# Tuning an antibody against an Lrp family regulator

The starting design is an antibody Fv modelled against a DNA-binding Lrp family transcriptional regulator from Pseudochrobactrum. All structures and outcomes here are computed predictions, untested by experiment.

Target: MKPVFLQIQCKPGTTYDVAKTLYEREIASELYSTSGEYDLLAKIYIQEGDDIGKFINDNVHDIPHIIRSLTTLTFKAF

Starting design: VH: QVQLVQSGAEVKKPGASVKVSCKASGYTFTKGTIHWVRQAPGQGLEWMGRIIVRSGLRKYAPRLQDRVTMTRDTSTSTVYMELSSLRSEDTAVYYCARGRSSREGYWGQGTTVTVSS VL: DVVMTQSPLSLPVTLGQPASISCKSSQSLVFFDRSNALNWFQQRPGQSPRRLIYWASDRSSGVPDRFSGSGSGTDFTLKISRVEAEDVGVYYCMQHLQLPFTFGQGTRLEIK

Co-folded model of the target and the binder:
């Protein structure tokens, strides 16, 4: 099992609503507000062999007010 | 209809272990988190820990961390809580609860565990 | 751990009258500067707990509108505008901002 990091851009004024929904879905082990082009950073653990794109699409992108997201795969923890 | 159905009552001696099951139905099992909460006779509620069903990631209350283990079996939609090295103060009703839906909140019927010598 | 303190611990109320239960946390429960990670549960005699209120003020599905939650930060209140016989039981607040999640000691509501 390895982490995936997801940066999420929200419509202006909606970051809290998106964060609350992510929190309630309990799919992220860690969730942060961030500065810059993205508003949230989520750490999500996935099972090996899962379709990451489908998982994110099914469990994150149906949340209202998300403009886009950037998924960062990980290969090795140090 | 969301249901959490727990295994039956147990009587144990000090030093033994108990494993309580919680079978979920009526929702997509892997889209939730199962929490365990216990209630000693005449006492309040104590959170024991939770398991994220999809990943199997677990967090336990620090007071119980050395003695509690939570597992899940996705093929049977069942979560298990095992408490080892039982003491008389572990006598309680043990509840499983679904933590995904902040609106509905579903609890199992409870499992009475009695620890007596 | 976040300590949750309820008052009163015993609450006898006349049918049809209002009831109010206080819950105070040892630390702020504010999530992202807006919501409060505070739930209220009802446990009727012989039953499992039932969530009444989540995020301090949102009613769970099927909960009558005579139940309302309010408060922020460290001070929270559950109100019942008109107590009915079915409201007998023990009420618990719970924080879910930090692990371990913690409950108040409970408030036993009785009809006098």
């Amino acid at each position: 099992m390895k982490p995936v990091f997801l940066q999420i851009q929200c419509k202006p004024g909606t970051t809290y609503d998106v964060a609350k929904t992510l929190y309630e879905r309990e799919i992220a082990s860690e969730l942060y507000s961030t500065s810059g082009e993205y508003d949230l950073l989520a750490k999500i653990y996935i099972q090996e062999g899962d379709d990451i794109g489908k998982f994110i699409n099914d469990n994150v992108h149906d949340i209202p007010h998300i403009i886009r997201s950037l998924t960062t795969l990980t290969f090795k923890a140090f | 209809q969301v249901q959490l159905v727990q295994s039956g009552a147990e009587v144990k001696k000090p030093g033994a272990s108990v494993k309580v099951s919680c079978k979920a139905s009526g929702y997509t099992f892997t889209k939730g988190t199962i929490h365990w909460v216990r209630q000693a006779p005449g006492q309040g509620l104590e959170w024991m820990g939770r398991i994220i069903v999809r990943s199997g990631l677990r967090k336990y209350a620090p007071r119980l961390q050395d003695r509690v283990t939570m597992t899940r079996d996705t093929s049977t939609s069942t979560v298990y809580m095992e408490l080892s090295s039982l003491r008389s103060e572990d006598t309680a009703v043990y509840y499983c609860a679904r933590g995904r839906s902040s609106r509905e909140g579903y609890w199992g019927q409870g499992t009475t565990v009695t620890v007596s010598s | 751990d976040v300590v949750m303190t309820q008052s009163p611990l015993s609450l006898p109320v006349t049918l049809g009258q209002p009831a109010s239960i206080s819950c105070k946390s040892s630390q702020s429960l504010v999530f992202f500067d807006r919501s409060n990670a505070l739930n209220w549960f009802q446990q009727r005699p012989g039953q499992s707990p039932r969530r009444l209120i989540y995020w301090a003020s949102d009613r769970s599905s099927g909960v009558p509108d005579r139940f309302s939650g309010s408060g922020s930060g460290t001070d929270f209140t559950l109100k019942i505008s008109r107590v009915e016989a079915e409201d007998v039981g023990v009420y618990y607040c719970m924080q879910h901002l930090q692990l371990p999640f913690t409950f108040g000691q409970g408030t036993r509501l009785e009809i006098k």

Numbering runs sequentially along each chain, and antibody residues are marked heavy or light. The light chain lies against the target helix carrying Y16, A19, K20, Y23 and E24. Heavy CDR-H3 and CDR-H1 meet target E24, R25 and E26, where that helix gives way to a loop, while CDR-H2 reaches target M1, I27, Y45 and F55.

Each candidate is made from, and compared with, the best design so far, called the reference.

## 1. Heavy L57I

Q: Heavy L57 in CDR-H2 rests against target M1 and Y45. Does L57I reduce the predicted hold on the target?

A: No, the hold is about the same, and the reference stays. Isoleucine reaches both residues too, suggesting that either branched hydrocarbon fits.

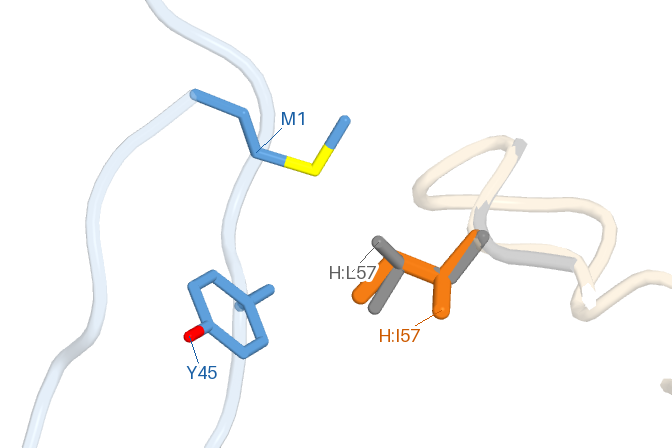
Heavy L57I beside target M1 and Y45, with the old side chain gray, the new one orange and target residues blue. Each close-up shows one of several predicted models, with close polar atoms joined by dashes; a bond that most other predictions lack is treated as absent in the text.

## 2. Heavy K31S

Q: Heavy K31 in CDR-H1 grazes target N59. What is the expected affinity change for K31S?

A: None to speak of, so lysine stays. Serine makes no lasting contact, but there was probably little to lose.

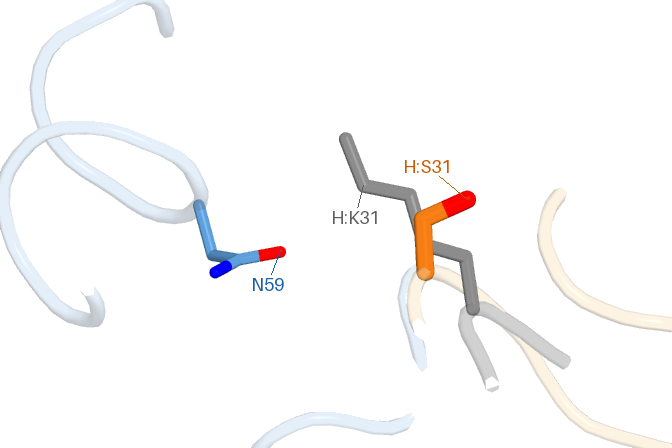
Heavy K31S near target N59.

## 3. Heavy R54F

Q: Heavy R54 in CDR-H2 hydrogen-bonds to the target's I27 backbone and leans on its F55. With R54F, would you expect a stronger or weaker binder?

A: Stronger, by prediction, and this becomes the reference. The pose shifts, phenylalanine settles against target D50 and F55, and heavy R50 replaces heavy T33 at target E26, forming a salt bridge. Pairing aromatic rings plausibly helps, though the rearrangement may contribute.

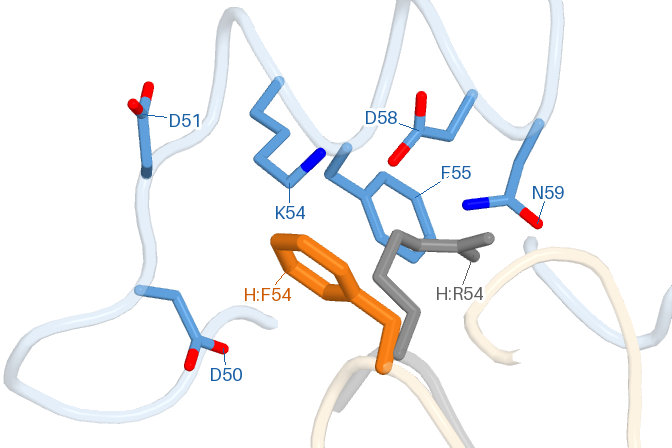
Heavy R54F among target D50, F55 and D58, with the old binder laid onto the new pose.

## 4. Heavy F54N

Q: Heavy F54 now lies against target D50 and F55. Does F54N represent an improvement in predicted binding?

A: No, a regression, so phenylalanine stays. Asparagine only brushes target F55 and N59, supporting the idea that this patch favors a broad nonpolar surface.

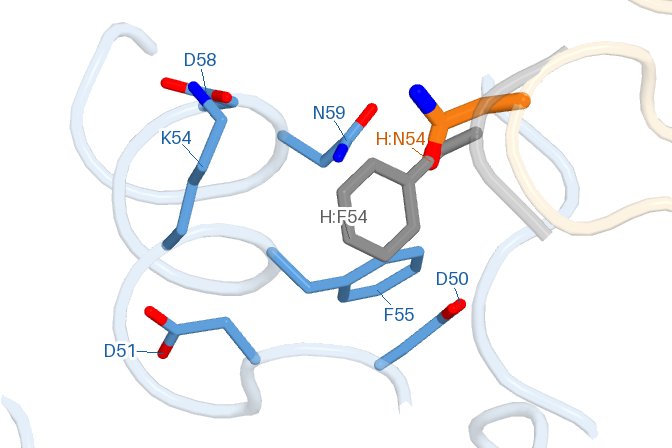
Heavy F54N among target D50, F55 and N59.

## 5. Heavy R103K

Q: Heavy R103 in CDR-H3 has no stable contact with the target. Does R103K loosen the modelled hold?

A: No, the hold is essentially unaffected, and the reference stands. Lysine finds no partner either, which may explain why exchanging these positive side chains matters little.

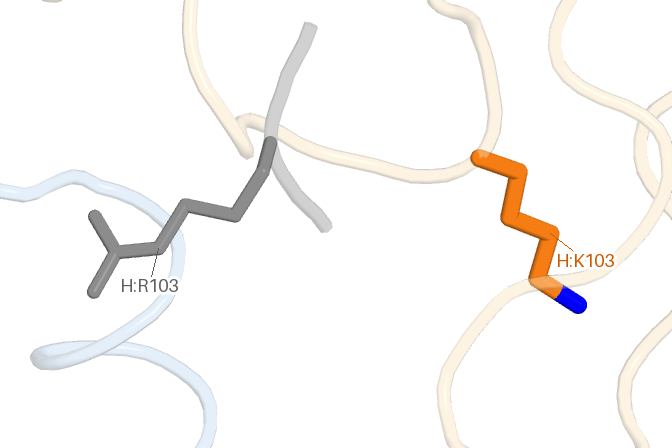
Heavy R103K, with the old binder laid onto the new pose and no target residue close enough to draw.

## 6. Heavy R103T

Q: What affinity change is expected if R103T makes the same unengaged heavy residue short and neutral?

A: Little or none, and arginine is retained. Threonine also stays clear of the target, so neither length nor charge seems important here.

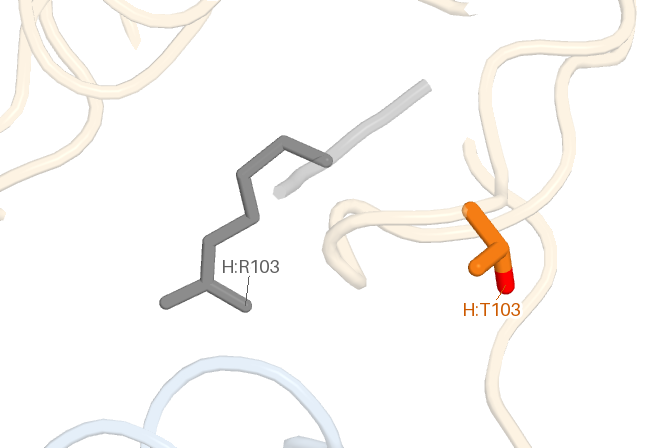
Heavy R103T, with the old binder overlaid on the new pose and no target residue in drawing range.

## 7. Light F32M

Q: Light F32 in CDR-L1 sits against target Y16 and A19. Would F32M give a stronger or weaker predicted binder?

A: Neither; it is comparable, and the reference is unchanged. Methionine touches the same residues, so a flexible nonpolar chain can apparently stand in for the ring.

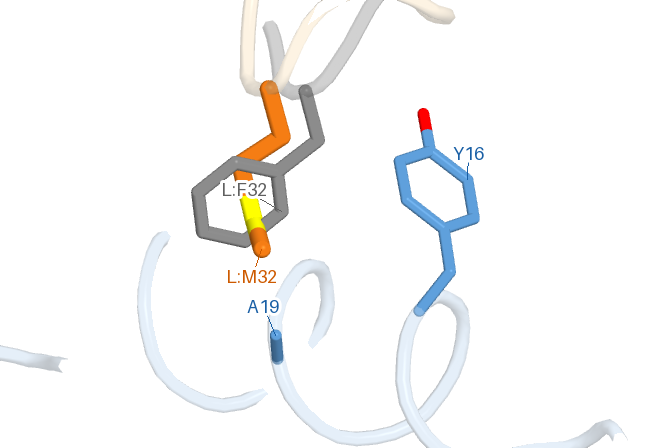
Light F32M beside target Y16 and A19.

## 8. Heavy S101T

Q: Heavy S101 in CDR-H3 just reaches target E24. Does S101T improve computed binding?

A: No, it is neither better nor worse, and serine stays. In a shifted pose, threonine presses against target E24, while target E26 trades its salt bridge with heavy R50 for a hydrogen bond with heavy T33. These changes may cancel.

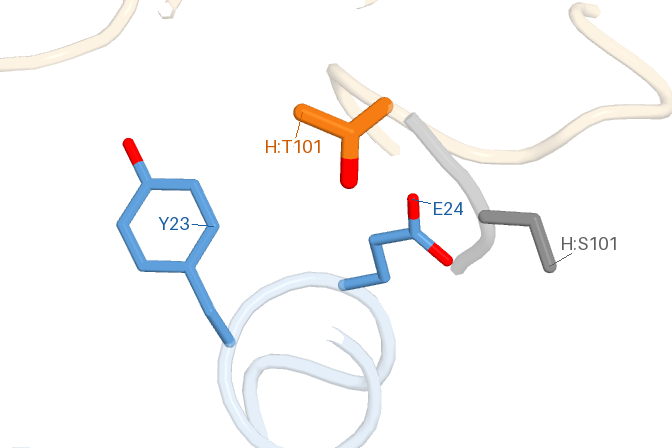
Heavy S101T near target Y23 and E24, with the old binder laid onto the new pose.

## 9. Light F31V

Q: Light F31 in CDR-L1 rests on target K20 and Y23. Does F31V reduce the predicted hold?

A: No, the hold becomes firmer, and this candidate is the new reference. Valine itself makes no steady contact, so the local picture does not explain the gain. Elsewhere, heavy F54 reaches target I46 and heavy S55 meets target Y45. Perhaps removing bulk lets the antibody seat better.

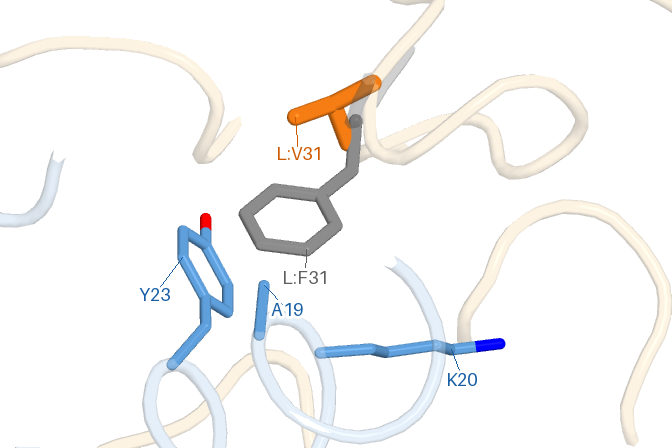
Light F31V near target A19, K20 and Y23.

## 10. Heavy G99K

Q: Heavy G99 in CDR-H3 lightly touches target E26. What is the expected affinity change for G99K?

A: A decrease, so glycine stays. Lysine reaches target E24, but the pose shifts, parting heavy F54 from target I46 and heavy S55 from target Y45. There may be too little room for a long side chain.

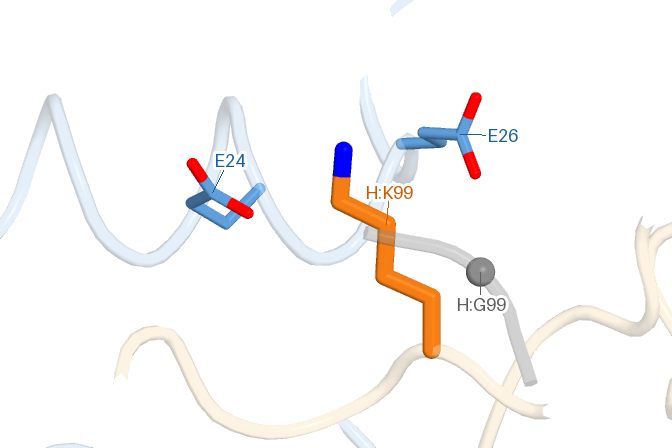
Heavy G99K near target E24 and E26, with the old binder laid onto the new pose.

## 11. Heavy R100H

Q: Heavy R100 in CDR-H3 lies against target Y23 and forms a salt bridge with target E26. Would you expect R100H to bind more strongly or more weakly?

A: Far more weakly in the prediction, and the edit is dropped. Histidine gives up both partners and sits against target R25, while CDR-H2 loses contacts at target I46 and Y45. Its rigid, polar ring may fit poorly here.

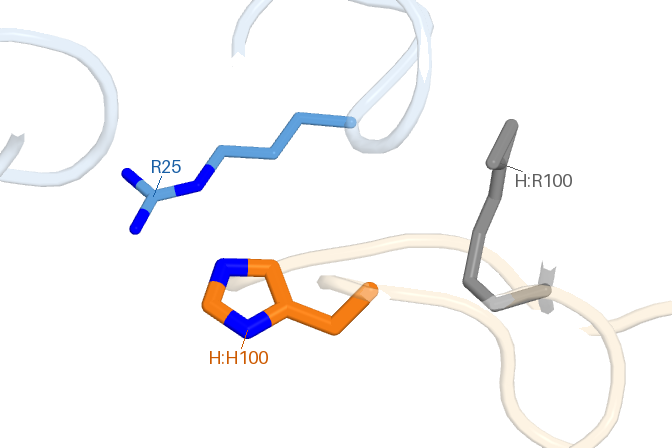
Heavy R100H beside target R25.

## 12. Heavy L57T

Q: Heavy L57 contacts target M1 and Y45 in the reference. Is L57T an improvement in modelled binding?

A: No, a step back, so leucine remains. Threonine scarcely reaches either residue. Since isoleucine was tolerated, nonpolar bulk probably matters more than exact shape.

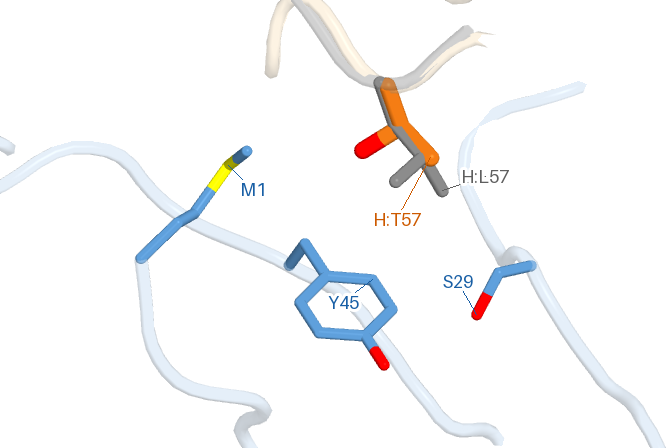
Heavy L57T near target M1, S29 and Y45.

## 13. Heavy I52F

Q: Heavy I52 in CDR-H2 skims target E26. Does I52F weaken the computed hold?

A: No, the hold is much as before, and isoleucine stays. The ring makes fuller contact with target E26, but a nonpolar face likely gains little against a charged residue.

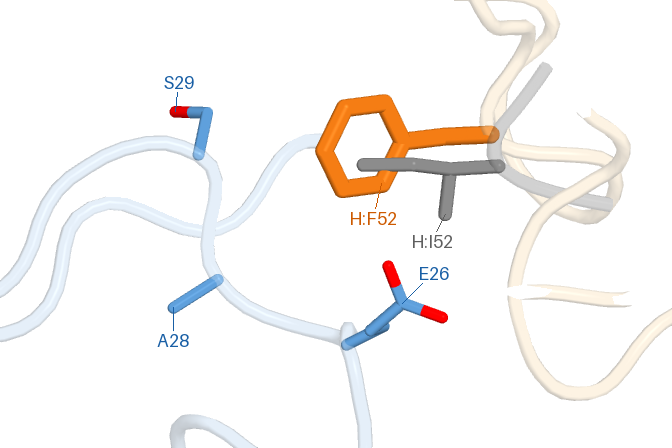
Heavy I52F near target E26, A28 and S29.

## 14. Heavy R100L

Q: Heavy R100 contacts target Y23 and pairs with the charge of target E26. What affinity change is expected for R100L?

A: A large predicted increase, making this the reference. Leucine only grazes target E26, but the heavy G99 backbone now hydrogen-bonds to that glutamate. Heavy I52 also meets target I27, and heavy K31 bonds to the target's D58 backbone. Leucine may let its neighbors settle into better positions. Removing arginine cannot be the whole explanation, given how histidine fared.

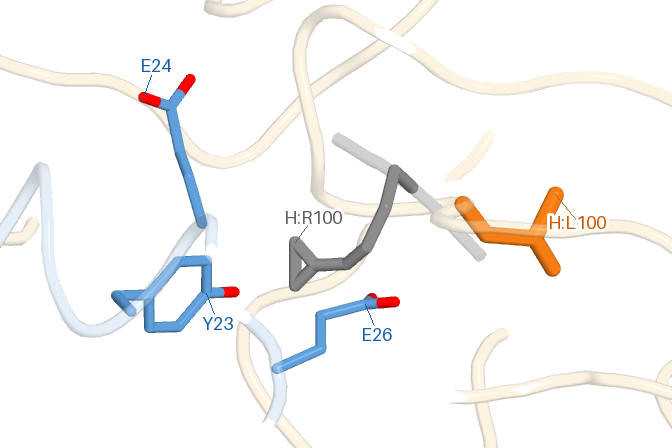
Heavy R100L near target Y23, E24 and E26.

## 15. Light F32Y

Q: Light F32 now spans target Y16, A19, K20 and Y23. With F32Y, would you call the modelled binder stronger or weaker?

A: Much weaker, so phenylalanine stays. Tyrosine keeps only target K20, and heavy K31 and T33 lose hydrogen bonds to the target backbone. The added hydroxyl may be hard to bury on a patch that earlier accepted nonpolar methionine.

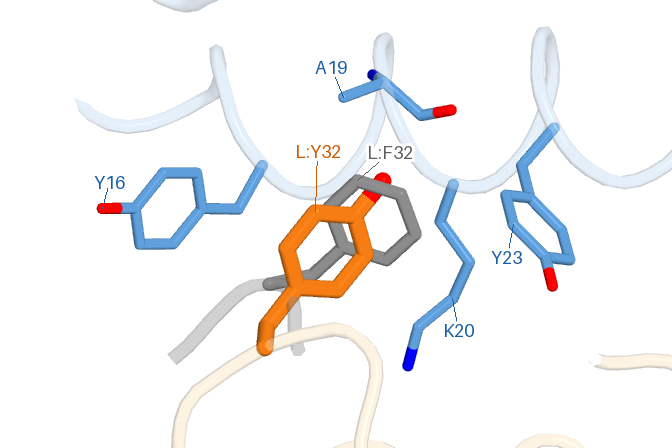
Light F32Y beside target Y16, A19, K20 and Y23.

## 16. Heavy G99L

Q: Heavy G99 hydrogen-bonds through its backbone to target E26. Does G99L improve predicted binding?

A: No, it worsens, and the reference stands. That bond disappears, as do those from heavy S101 to target E26. With lysine also unfavorable, the loop seems to need glycine's small size or flexibility.

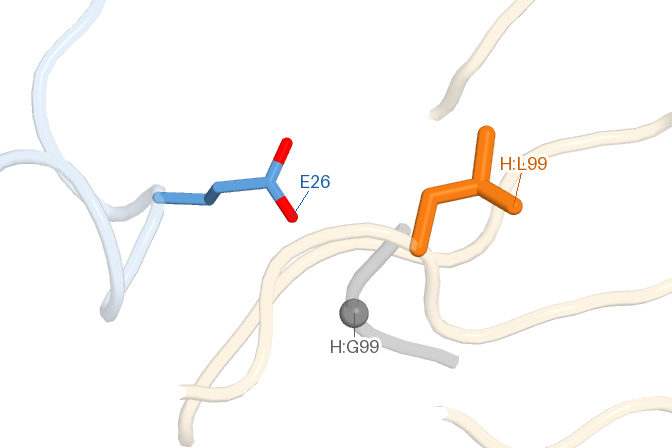
Heavy G99L near target E26.

## 17. Heavy R103K

Q: In this reference, heavy R103 forms a salt bridge with target E24. Does R103K reduce the expected hold?

A: No, the hold is comparable, and arginine stays. Lysine hardly reaches target E24, and heavy S102 loses its bond to that residue's backbone, suggesting that these interactions contribute little overall.

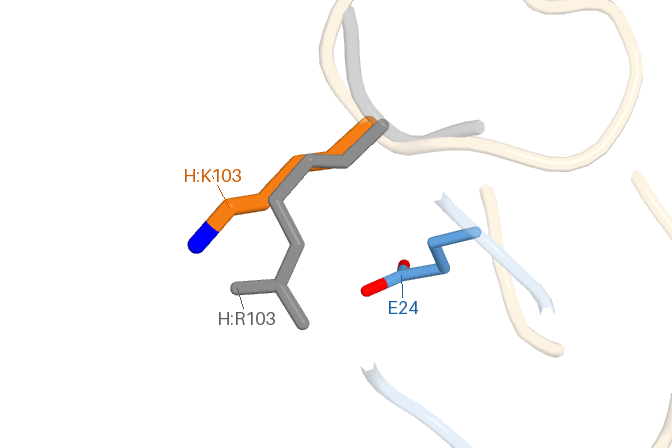
Heavy R103K near target E24.

## What the predictions favor

The best design is candidate 14, carrying heavy R54F/R100L and light F31V. It is predicted to bind far better than the start, with a confidently modelled interface.

Final design: VH: QVQLVQSGAEVKKPGASVKVSCKASGYTFTKGTIHWVRQAPGQGLEWMGRIIVFSGLRKYAPRLQDRVTMTRDTSTSTVYMELSSLRSEDTAVYYCARGLSSREGYWGQGTTVTVSS VL: DVVMTQSPLSLPVTLGQPASISCKSSQSLVVFDRSNALNWFQQRPGQSPRRLIYWASDRSSGVPDRFSGSGSGTDFTLKISRVEAEDVGVYYCMQHLQLPFTFGQGTRLEIK

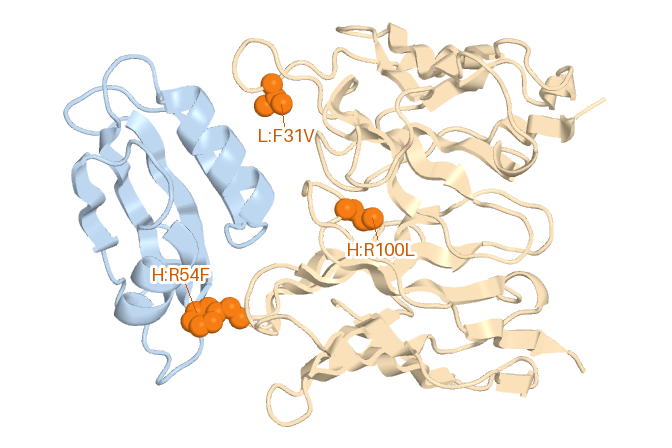
The final complex, with the target pale blue, the binder pale orange and side chains that differ from the start as orange spheres.

In CDR-H2, the predictions favor an aromatic ring at heavy 54 against target I46, D50 and F55, and leucine or isoleucine at heavy 57 against target M1 and Y45. Smaller polar replacements fare worse at both.

Around target E26, they favor glycine at heavy 99 and leucine at heavy 100, with heavy T33, H35, G99 and S101 supplying hydrogen bonds. They disfavor bulk at heavy 99 and arginine or, especially, histidine at heavy 100. A salt bridge alone is a poor guide: the one at heavy 103 appears dispensable.

Along the target helix, they favor valine over phenylalanine at light 31, and a nonpolar side chain rather than tyrosine at light 32. Light W55 and H96, never varied here, complete that surface with ring contacts and hydrogen bonds around target Y23 and E24.